User: Which surface of the target does this binder cover? The target is a HipA N-terminal subdomain 1 domain-containing protein from Tetrasphaera jenkinsii.

Target: MSAVDVCVSIGGVDVSAGTLYSHRRRGGSTESATFTYFSDYIANPRAYSLEPGLPLQAGAHQSHLGQRTFGAFADCAPDRWGRTLITRREAAQALAEGREPRSLGEVDYLLGVRDDLRQGALRFRR

Starting minibinder, 65 residues: SPSEEEIEEMKRLSDEAFDYAPYIGKLERMDEFIDYYNKYSKTGDDSYFEKMLEIAKDVIEEAQQ

Structure prediction before any mutation:
């Protein structure tokens, strides 16, 4: 299970909204996601839902069957060649470190783009 | 907009640059390449494609010194 924190801009300030979890199963080609808002975010009077499928409620939200992640996060993800480049980057690093390359999931692809050059309001941090 | 031939050449250059980058300490430079690709893919602004070319060529040239 992989995880990243998701931040949004409110009034020009990055605010931690919640945690995105990526779930990949043994032997499976399928990947799914859960998202949980931080309690401090839910309590923030300026908070907003990241998408209609992620209402401002406590507890884990599940991605729909057949979806690897939520639409708001998929819109921030790189396209097919961008994913190929991030995979090449991992392969190059693994070779230099004398290790096997990691199998990458959606969290890895979201983190594969630096936040300072990413468009849109969402940021993804470790 | 770049031609199909220019796109294929970019793919070849990126592969070559990734081959060299870990051995000359330039993987972070290739992170910039990836970021410019993402901007190019979302905006269609050819200036980002030009930045990608510059980065790939710089990595390759440095590796040959």
């Amino acid at each position: 299970m992989s995880a990243v924190d998701v931040c949004v801009s409110i009034g020009g300030v990055d605010v931690s909204a919640g945690t995105l979890y990526s779930h990949r199963r043994r032997g499976g080609s399928t990947e799914s996601a859960t998202f949980t808002y931080f309690s401090d975010y839910i309590a923030n009077p300026r908070a907003y839902s990241l998408e209609p499928g992620l209402p401002l409620q406590a507890g884990a939200h599940q991605s729909h069957l057949g979806q690897r992640t939520f639409g708001a996060f998929a819109d921030c993800a790189p396209d097919r060649w961008g994913r190929t480049l991030i995979t090449r980057r991992e392969a190059a690093q693994a070779l230099a470190e004398g290790r096997e390359p990691r199998s990458l999931g959606e969290v890895d692809y979201l983190l594969g783009v630096r936040d300072d050059l990413r468009q849109g309001a969402l940021r993804f941090r470790r | 907009s770049p031609s199909e031939e220019e796109i294929e050449e970019m793919k070849r250059l990126s592969d070559e640059a990734f081959d060299y980058a870990p051995y000359i300490g330039k993987l972070e430079r290739m992170d910039e390449f990836i970021d410019y690709y993402n901007k190019y893919s979302k905006t269609g602004d050819d200036s980002y494609f030009e930045k990608m070319l510059e980065i790939a060529k710089d990595v390759i040239e440095e590796a040959q010194q």

Advisor: It covers a largely helical patch, where target W81, L85, A92 and L117 offer hydrophobic surface among the charges of D79, R88, R89 and R114. The binder approaches mainly with its first two helices. Every structure and binding outcome here is computed, and none is measured.

User: Each design mutates the incumbent, the best binder so far. Is K11R/S14T expected to enhance or reduce affinity?

Advisor: It is expected to do neither. In helix 1, R11 rests against target W81 as the lysine does, while T14 touches that ring more fully than serine. These conservative mutations are not kept.

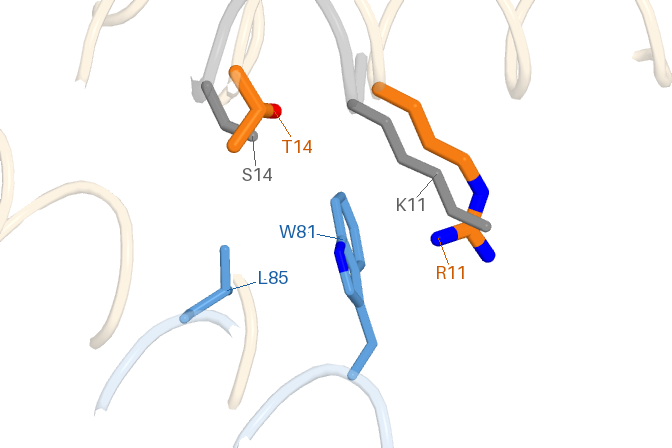
K11R/S14T near target W81 and L85, with old side chains gray, new ones orange and target residues blue. Only one of the repeated predictions is pictured each time, with dashes for its possible hydrogen bonds; the text follows the consensus of the predictions, so the two can differ.

User: How would F33K/N38H change the interaction?

Advisor: It is predicted to weaken it greatly, and no reliable binding arrangement emerges. In helix 2, the incumbent's F33 lies against target L85, and N38 only grazes target P78, G82 and V113. A charge replacing that hydrophobic ring may be costly, though the bulkier histidine could also contribute.

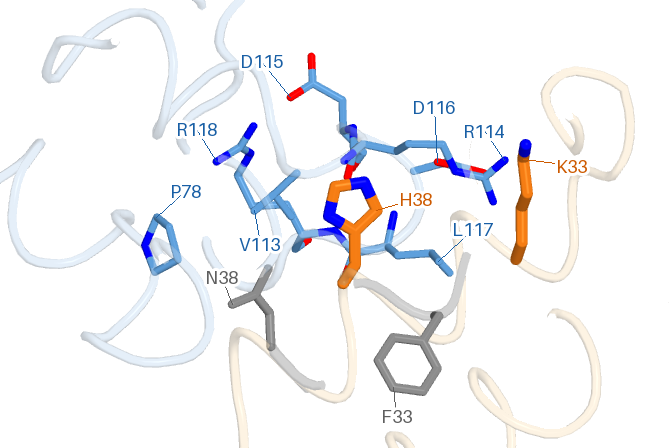
F33K/N38H overlaid on the incumbent's pose, near target P78, V113 and L117.

User: Is D15M/P22R/E32R/K39R predicted to bind more weakly or more strongly than the incumbent?

Advisor: Probably about equally, by prediction. M15 trades its salt bridge and hydrogen bond with target R88 for packing against W81 and R88. R22 reaches target L95 as well as A92. R39 adds a hydrogen bond to the backbone of target L117, but R32 brings positive charge near target R114. Gains and losses may cancel, and the starting design stays.

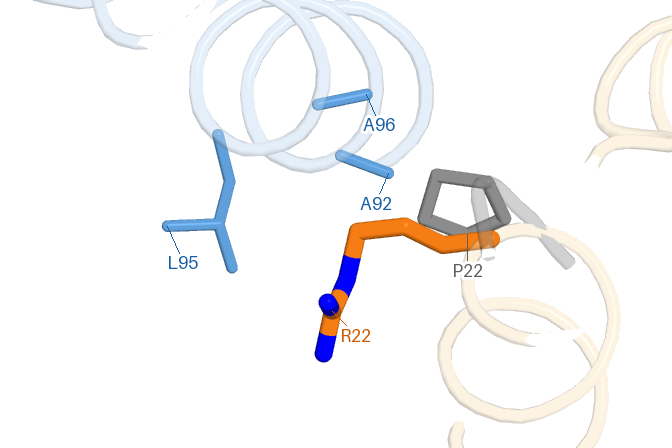
P22R beside target A92, L95 and A96.

User: Is D15T/I34V a help, a hindrance or neither?

Advisor: Neither, by prediction. T15 still hydrogen bonds to target R88, although the salt bridges from binder positions 15 and 19 disappear. The smaller V34 loses target I86 but keeps L85 and R89. Those salt bridges seem dispensable here, and neither mutation is retained.

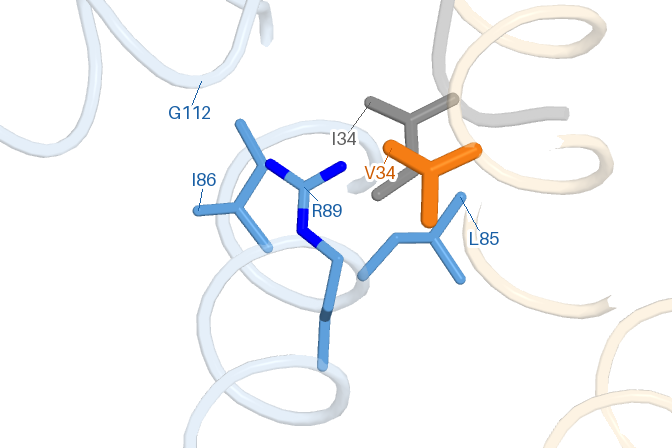
I34V among target L85, I86 and R89.

User: Does D19T/D35E/S41K/M52N reduce the predicted affinity?

Advisor: No, it raises the predicted affinity, and this design becomes the incumbent. In helix 2, S41 only brushes target D79, whereas the longer, positive K41 forms a salt bridge with it and a backbone hydrogen bond with target Q119. E35 preserves the salt bridge to target R114. T19 gives up target R88, and N52, in helix 3, gives up W81. K41 is a plausible source of the gain, but it is not isolated.

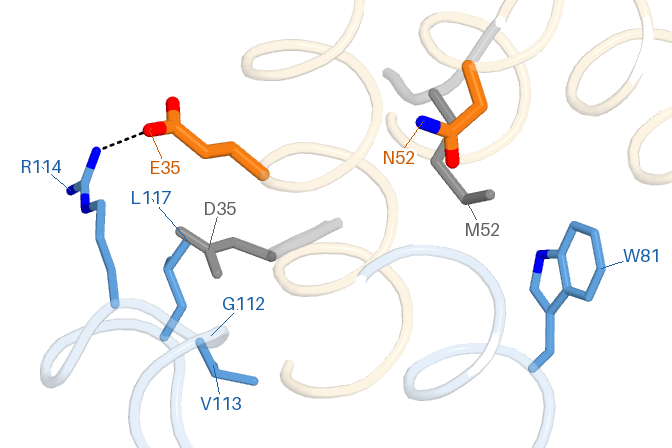
D35E and M52N with target W81, R114 and L117.

User: Is I34T/Y37A/K39R/K41L expected to enhance or reduce affinity?

Advisor: It is expected to reduce it sharply, with no dependable pose. The incumbent's Y37 hydrogen bonds to target D79 and lies against W81, G82 and L85, which alanine is too short to reproduce. L41 cannot form a salt bridge, and T34 puts a polar group where isoleucine meets target L85. Any of these could matter, while K39R has already appeared without evident harm.

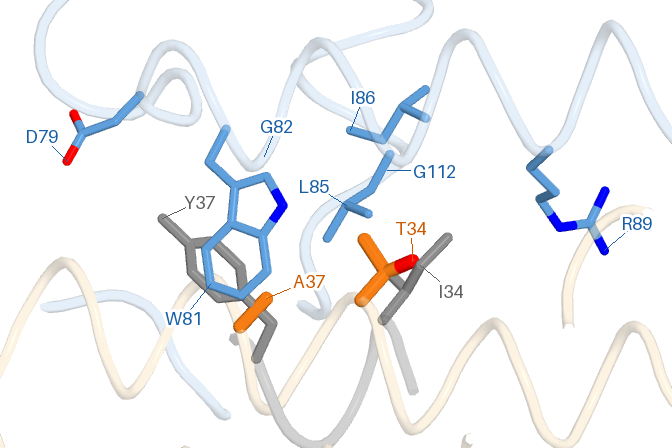
Y37A and I34T with target D79, W81, G82 and L85.

User: What would I34L/Y37K do to the interaction?

Advisor: It would weaken it considerably in the model. L34 keeps target L85 and R89. K37 forms a salt bridge with target D79 and still touches W81 and L85, but loses G82. The binder shifts, and its K41 loses the hydrogen bond to target Q119. A flexible lysine may be a poor substitute for a flat ring, though I34L could share responsibility.

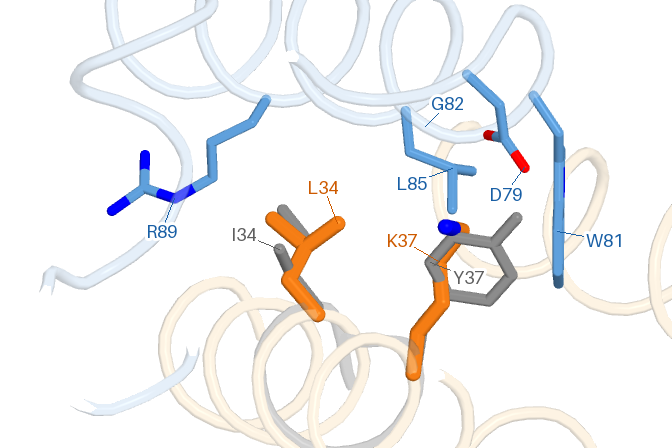
I34L/Y37K against target D79, W81, L85 and R89.

User: Would E35P/K41R be expected to bind more weakly or more strongly?

Advisor: It is expected to be much weaker, and the model cannot place it with confidence. Proline removes the acid that pairs with target R114 and tends to disrupt a helix. R41 keeps the charge suited to target D79, so I suspect the proline more, without being able to separate them.

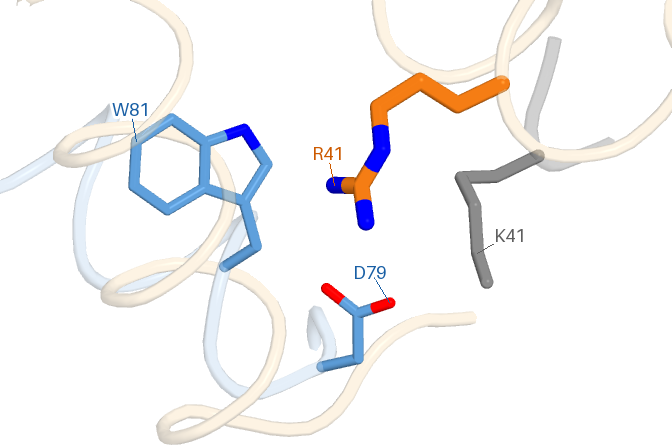
K41R overlaid on the incumbent's pose, near target D79 and W81.

User: What is your verdict on E35D/N52M?

Advisor: A predicted help, making this the incumbent. Both mutations restore starting residues, while T19 and K41 remain. D35 keeps the salt bridge to target R114. M52 again meets target W81, and binder M10 rejoins it there. Better hydrophobic cover for that tryptophan may explain the gain, although the shorter acid could contribute.

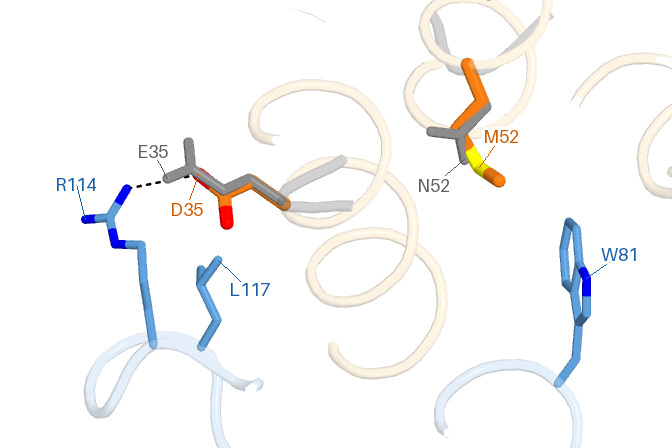
E35D/N52M with target W81, R114 and L117.

User: Does K42H/M52N lower the computed affinity?

Advisor: Yes, the predicted drop is large. K42, in helix 2, hydrogen bonds to the backbone of target D116 and leans on L117, whereas H42 touches Q119 instead. Binder positions 52 and 10 both lose target W81. An earlier incumbent carries N52, so the histidine or the combination may account for the size of the drop.

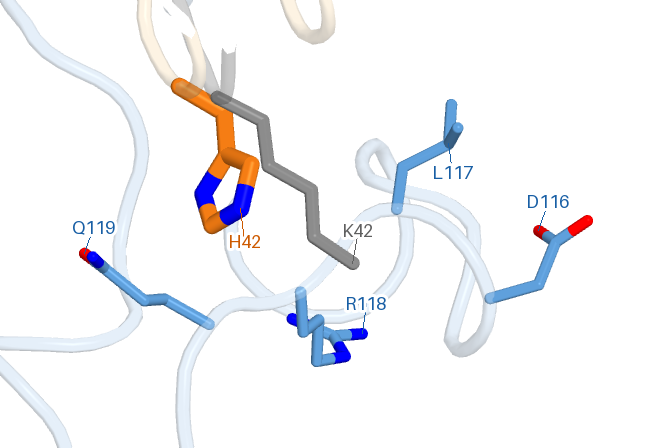
K42H beside target D116, L117 and Q119.

User: Is D31Y/K39G expected to enhance or reduce affinity?

Advisor: The expectation is neither. Y31 stays against target R89 without the salt bridge, and G39 nearly loses target L117. Both helix 2 positions appear tolerant, but the incumbent stands.

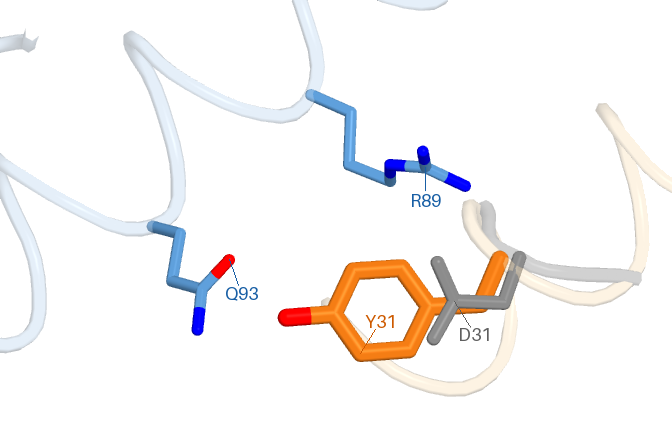
D31Y near target R89 and Q93.

User: How would Y23N/D35P/K39R/K42M affect the interaction?

Advisor: It is predicted to weaken it severely. N23 almost loses target L95, and P35 and R39 scarcely reach target L117. The salt bridge to target R114 disappears. M42 touches target L117 and Q119, but its side chain cannot donate the hydrogen bond to D116. Proline at 35 again accompanies a large loss, though again alongside other mutations.

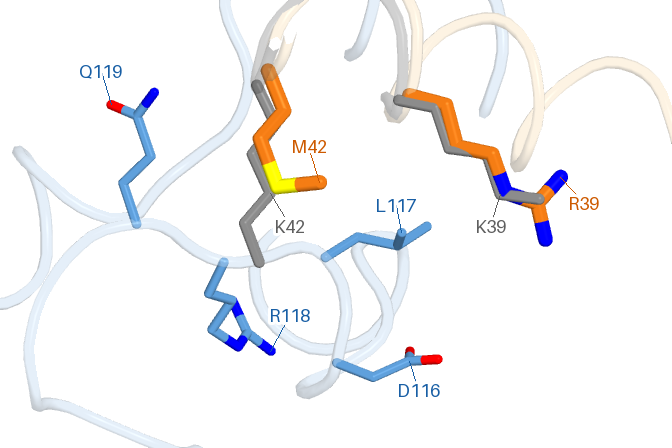
K42M and K39R near target D116, L117 and Q119.

User: Is R12E/T19D/E28D/K41S predicted to bind more weakly or more strongly?

Advisor: More weakly, according to the prediction. Binder positions 12 and 28 make no lasting target contact before or after. D19 regains its salt bridge to target R88, but S41 loses the bonds to target D79 and Q119, and neighboring K42 loses its bond to target D116. This suggests that lysine at 41 is worth more than the acid at 19.

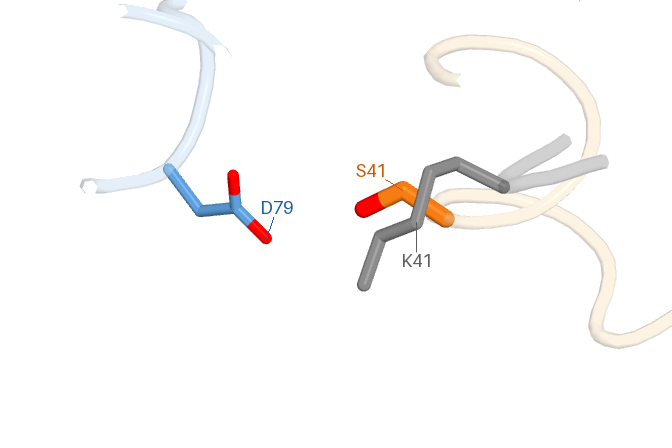
K41S beside target D79.

User: Does P22K/D31E/Y37K/K39R help or hinder?

Advisor: It is a major predicted hindrance, leaving no trustworthy pose. The incumbent's P22 sits against target A92 and L95, and D31 pairs with target R89. Both positions tolerate other substitutions, as does 39. Suspicion therefore falls on Y37K, which again removes the ring from target W81, G82 and L85.

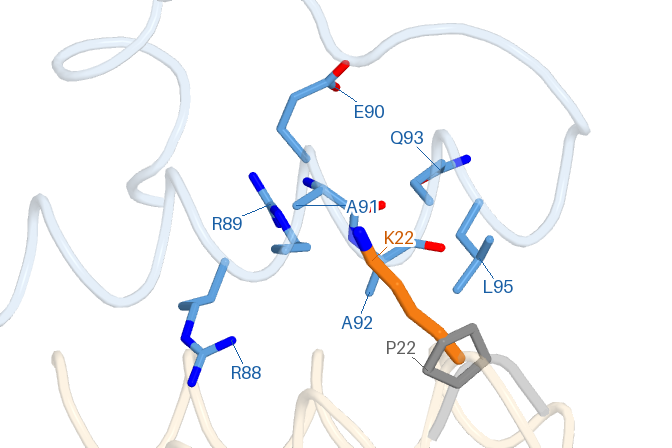
P22K overlaid on the incumbent's pose, near target A92, Q93 and L95.

User: Does F18M/D31T/F33L/K42F reduce the modelled affinity?

Advisor: No, predicted affinity stays about level, so the incumbent remains. M18 keeps target R88 and exchanges R89 for L85, while L33 largely withdraws from L85. T31 hydrogen bonds to target R89 in place of the salt bridge. F42 loses target D116 and L117 but finds C76 and V113. New hydrophobic contacts may compensate, so lysine at 42 is not indispensable.

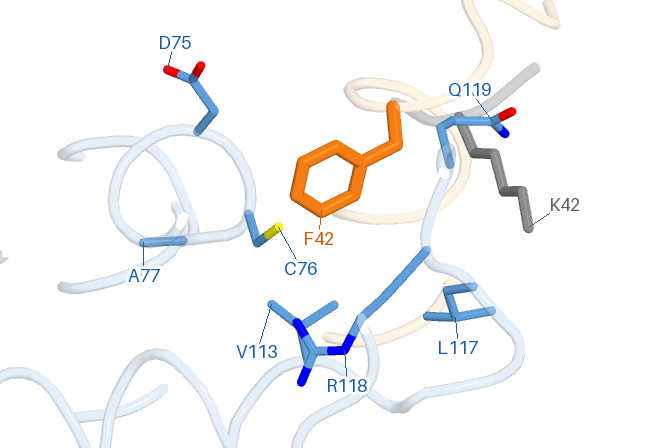
K42F among target C76, V113 and L117.

User: Would you expect F18M/Y23R/L27S/Y37F to enhance or reduce affinity?

Advisor: I would expect a steep reduction, with no convincing pose. F37 lacks the hydroxyl that can bond to target D79. S27 shortens a hydrophobic side chain lying against target A92 and Q93, and R23 replaces the ring beside target L95. F18M is tolerated in the previous design, so these others are likelier causes.

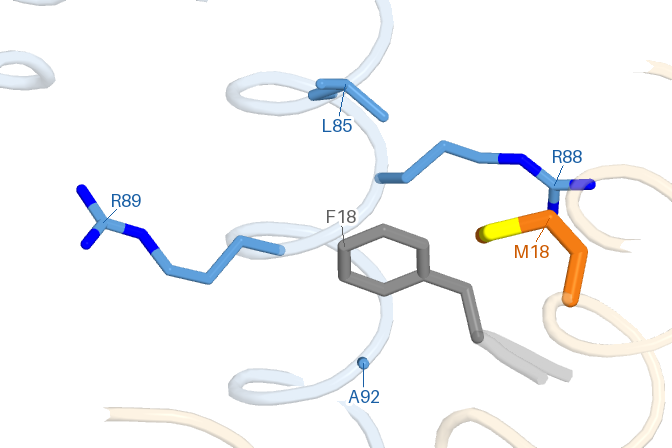
F18M overlaid on the incumbent's pose, near target L85, R88 and R89.

User: Which design is best overall, and what does this target want from a binder?

Advisor: The best is the incumbent established by E35D/N52M, which differs from the start by D19T/S41K. It has a confidently modelled interface and is predicted to bind better than the start.

Final binder: SPSEEEIEEMKRLSDEAFTYAPYIGKLERMDEFIDYYNKYKKTGDDSYFEKMLEIAKDVIEEAQQ

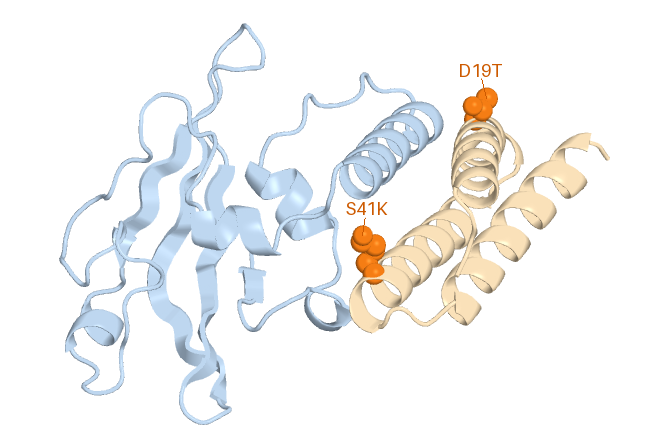
The final complex, with the target pale blue, the binder pale orange and side chains that differ from the start as orange spheres.

The predictions favor an interface centered on helix 2. They prefer tyrosine at binder position 37, with its ring against target W81, G82 and L85 and a hydrogen bond to D79. They also favor lysine at 41 to pair with target D79, and an acid at 35 facing target R114.

Around these, they favor hydrophobic side chains at binder positions 33 and 34 near target L85, and methionines at 10 and 52 against target W81. Binder Y23 and L27 cover the region of target A92 to L95, and are worth keeping. Position 42 accommodates lysine or, in one combination, phenylalanine.

Binder positions 15, 19, 31 and 39 look more forgiving, and salt bridges to target R88 and R89 appear optional. The predictions argue against replacing Y37, putting proline at 35 or charging position 33, although each warning rests on designs with several mutations.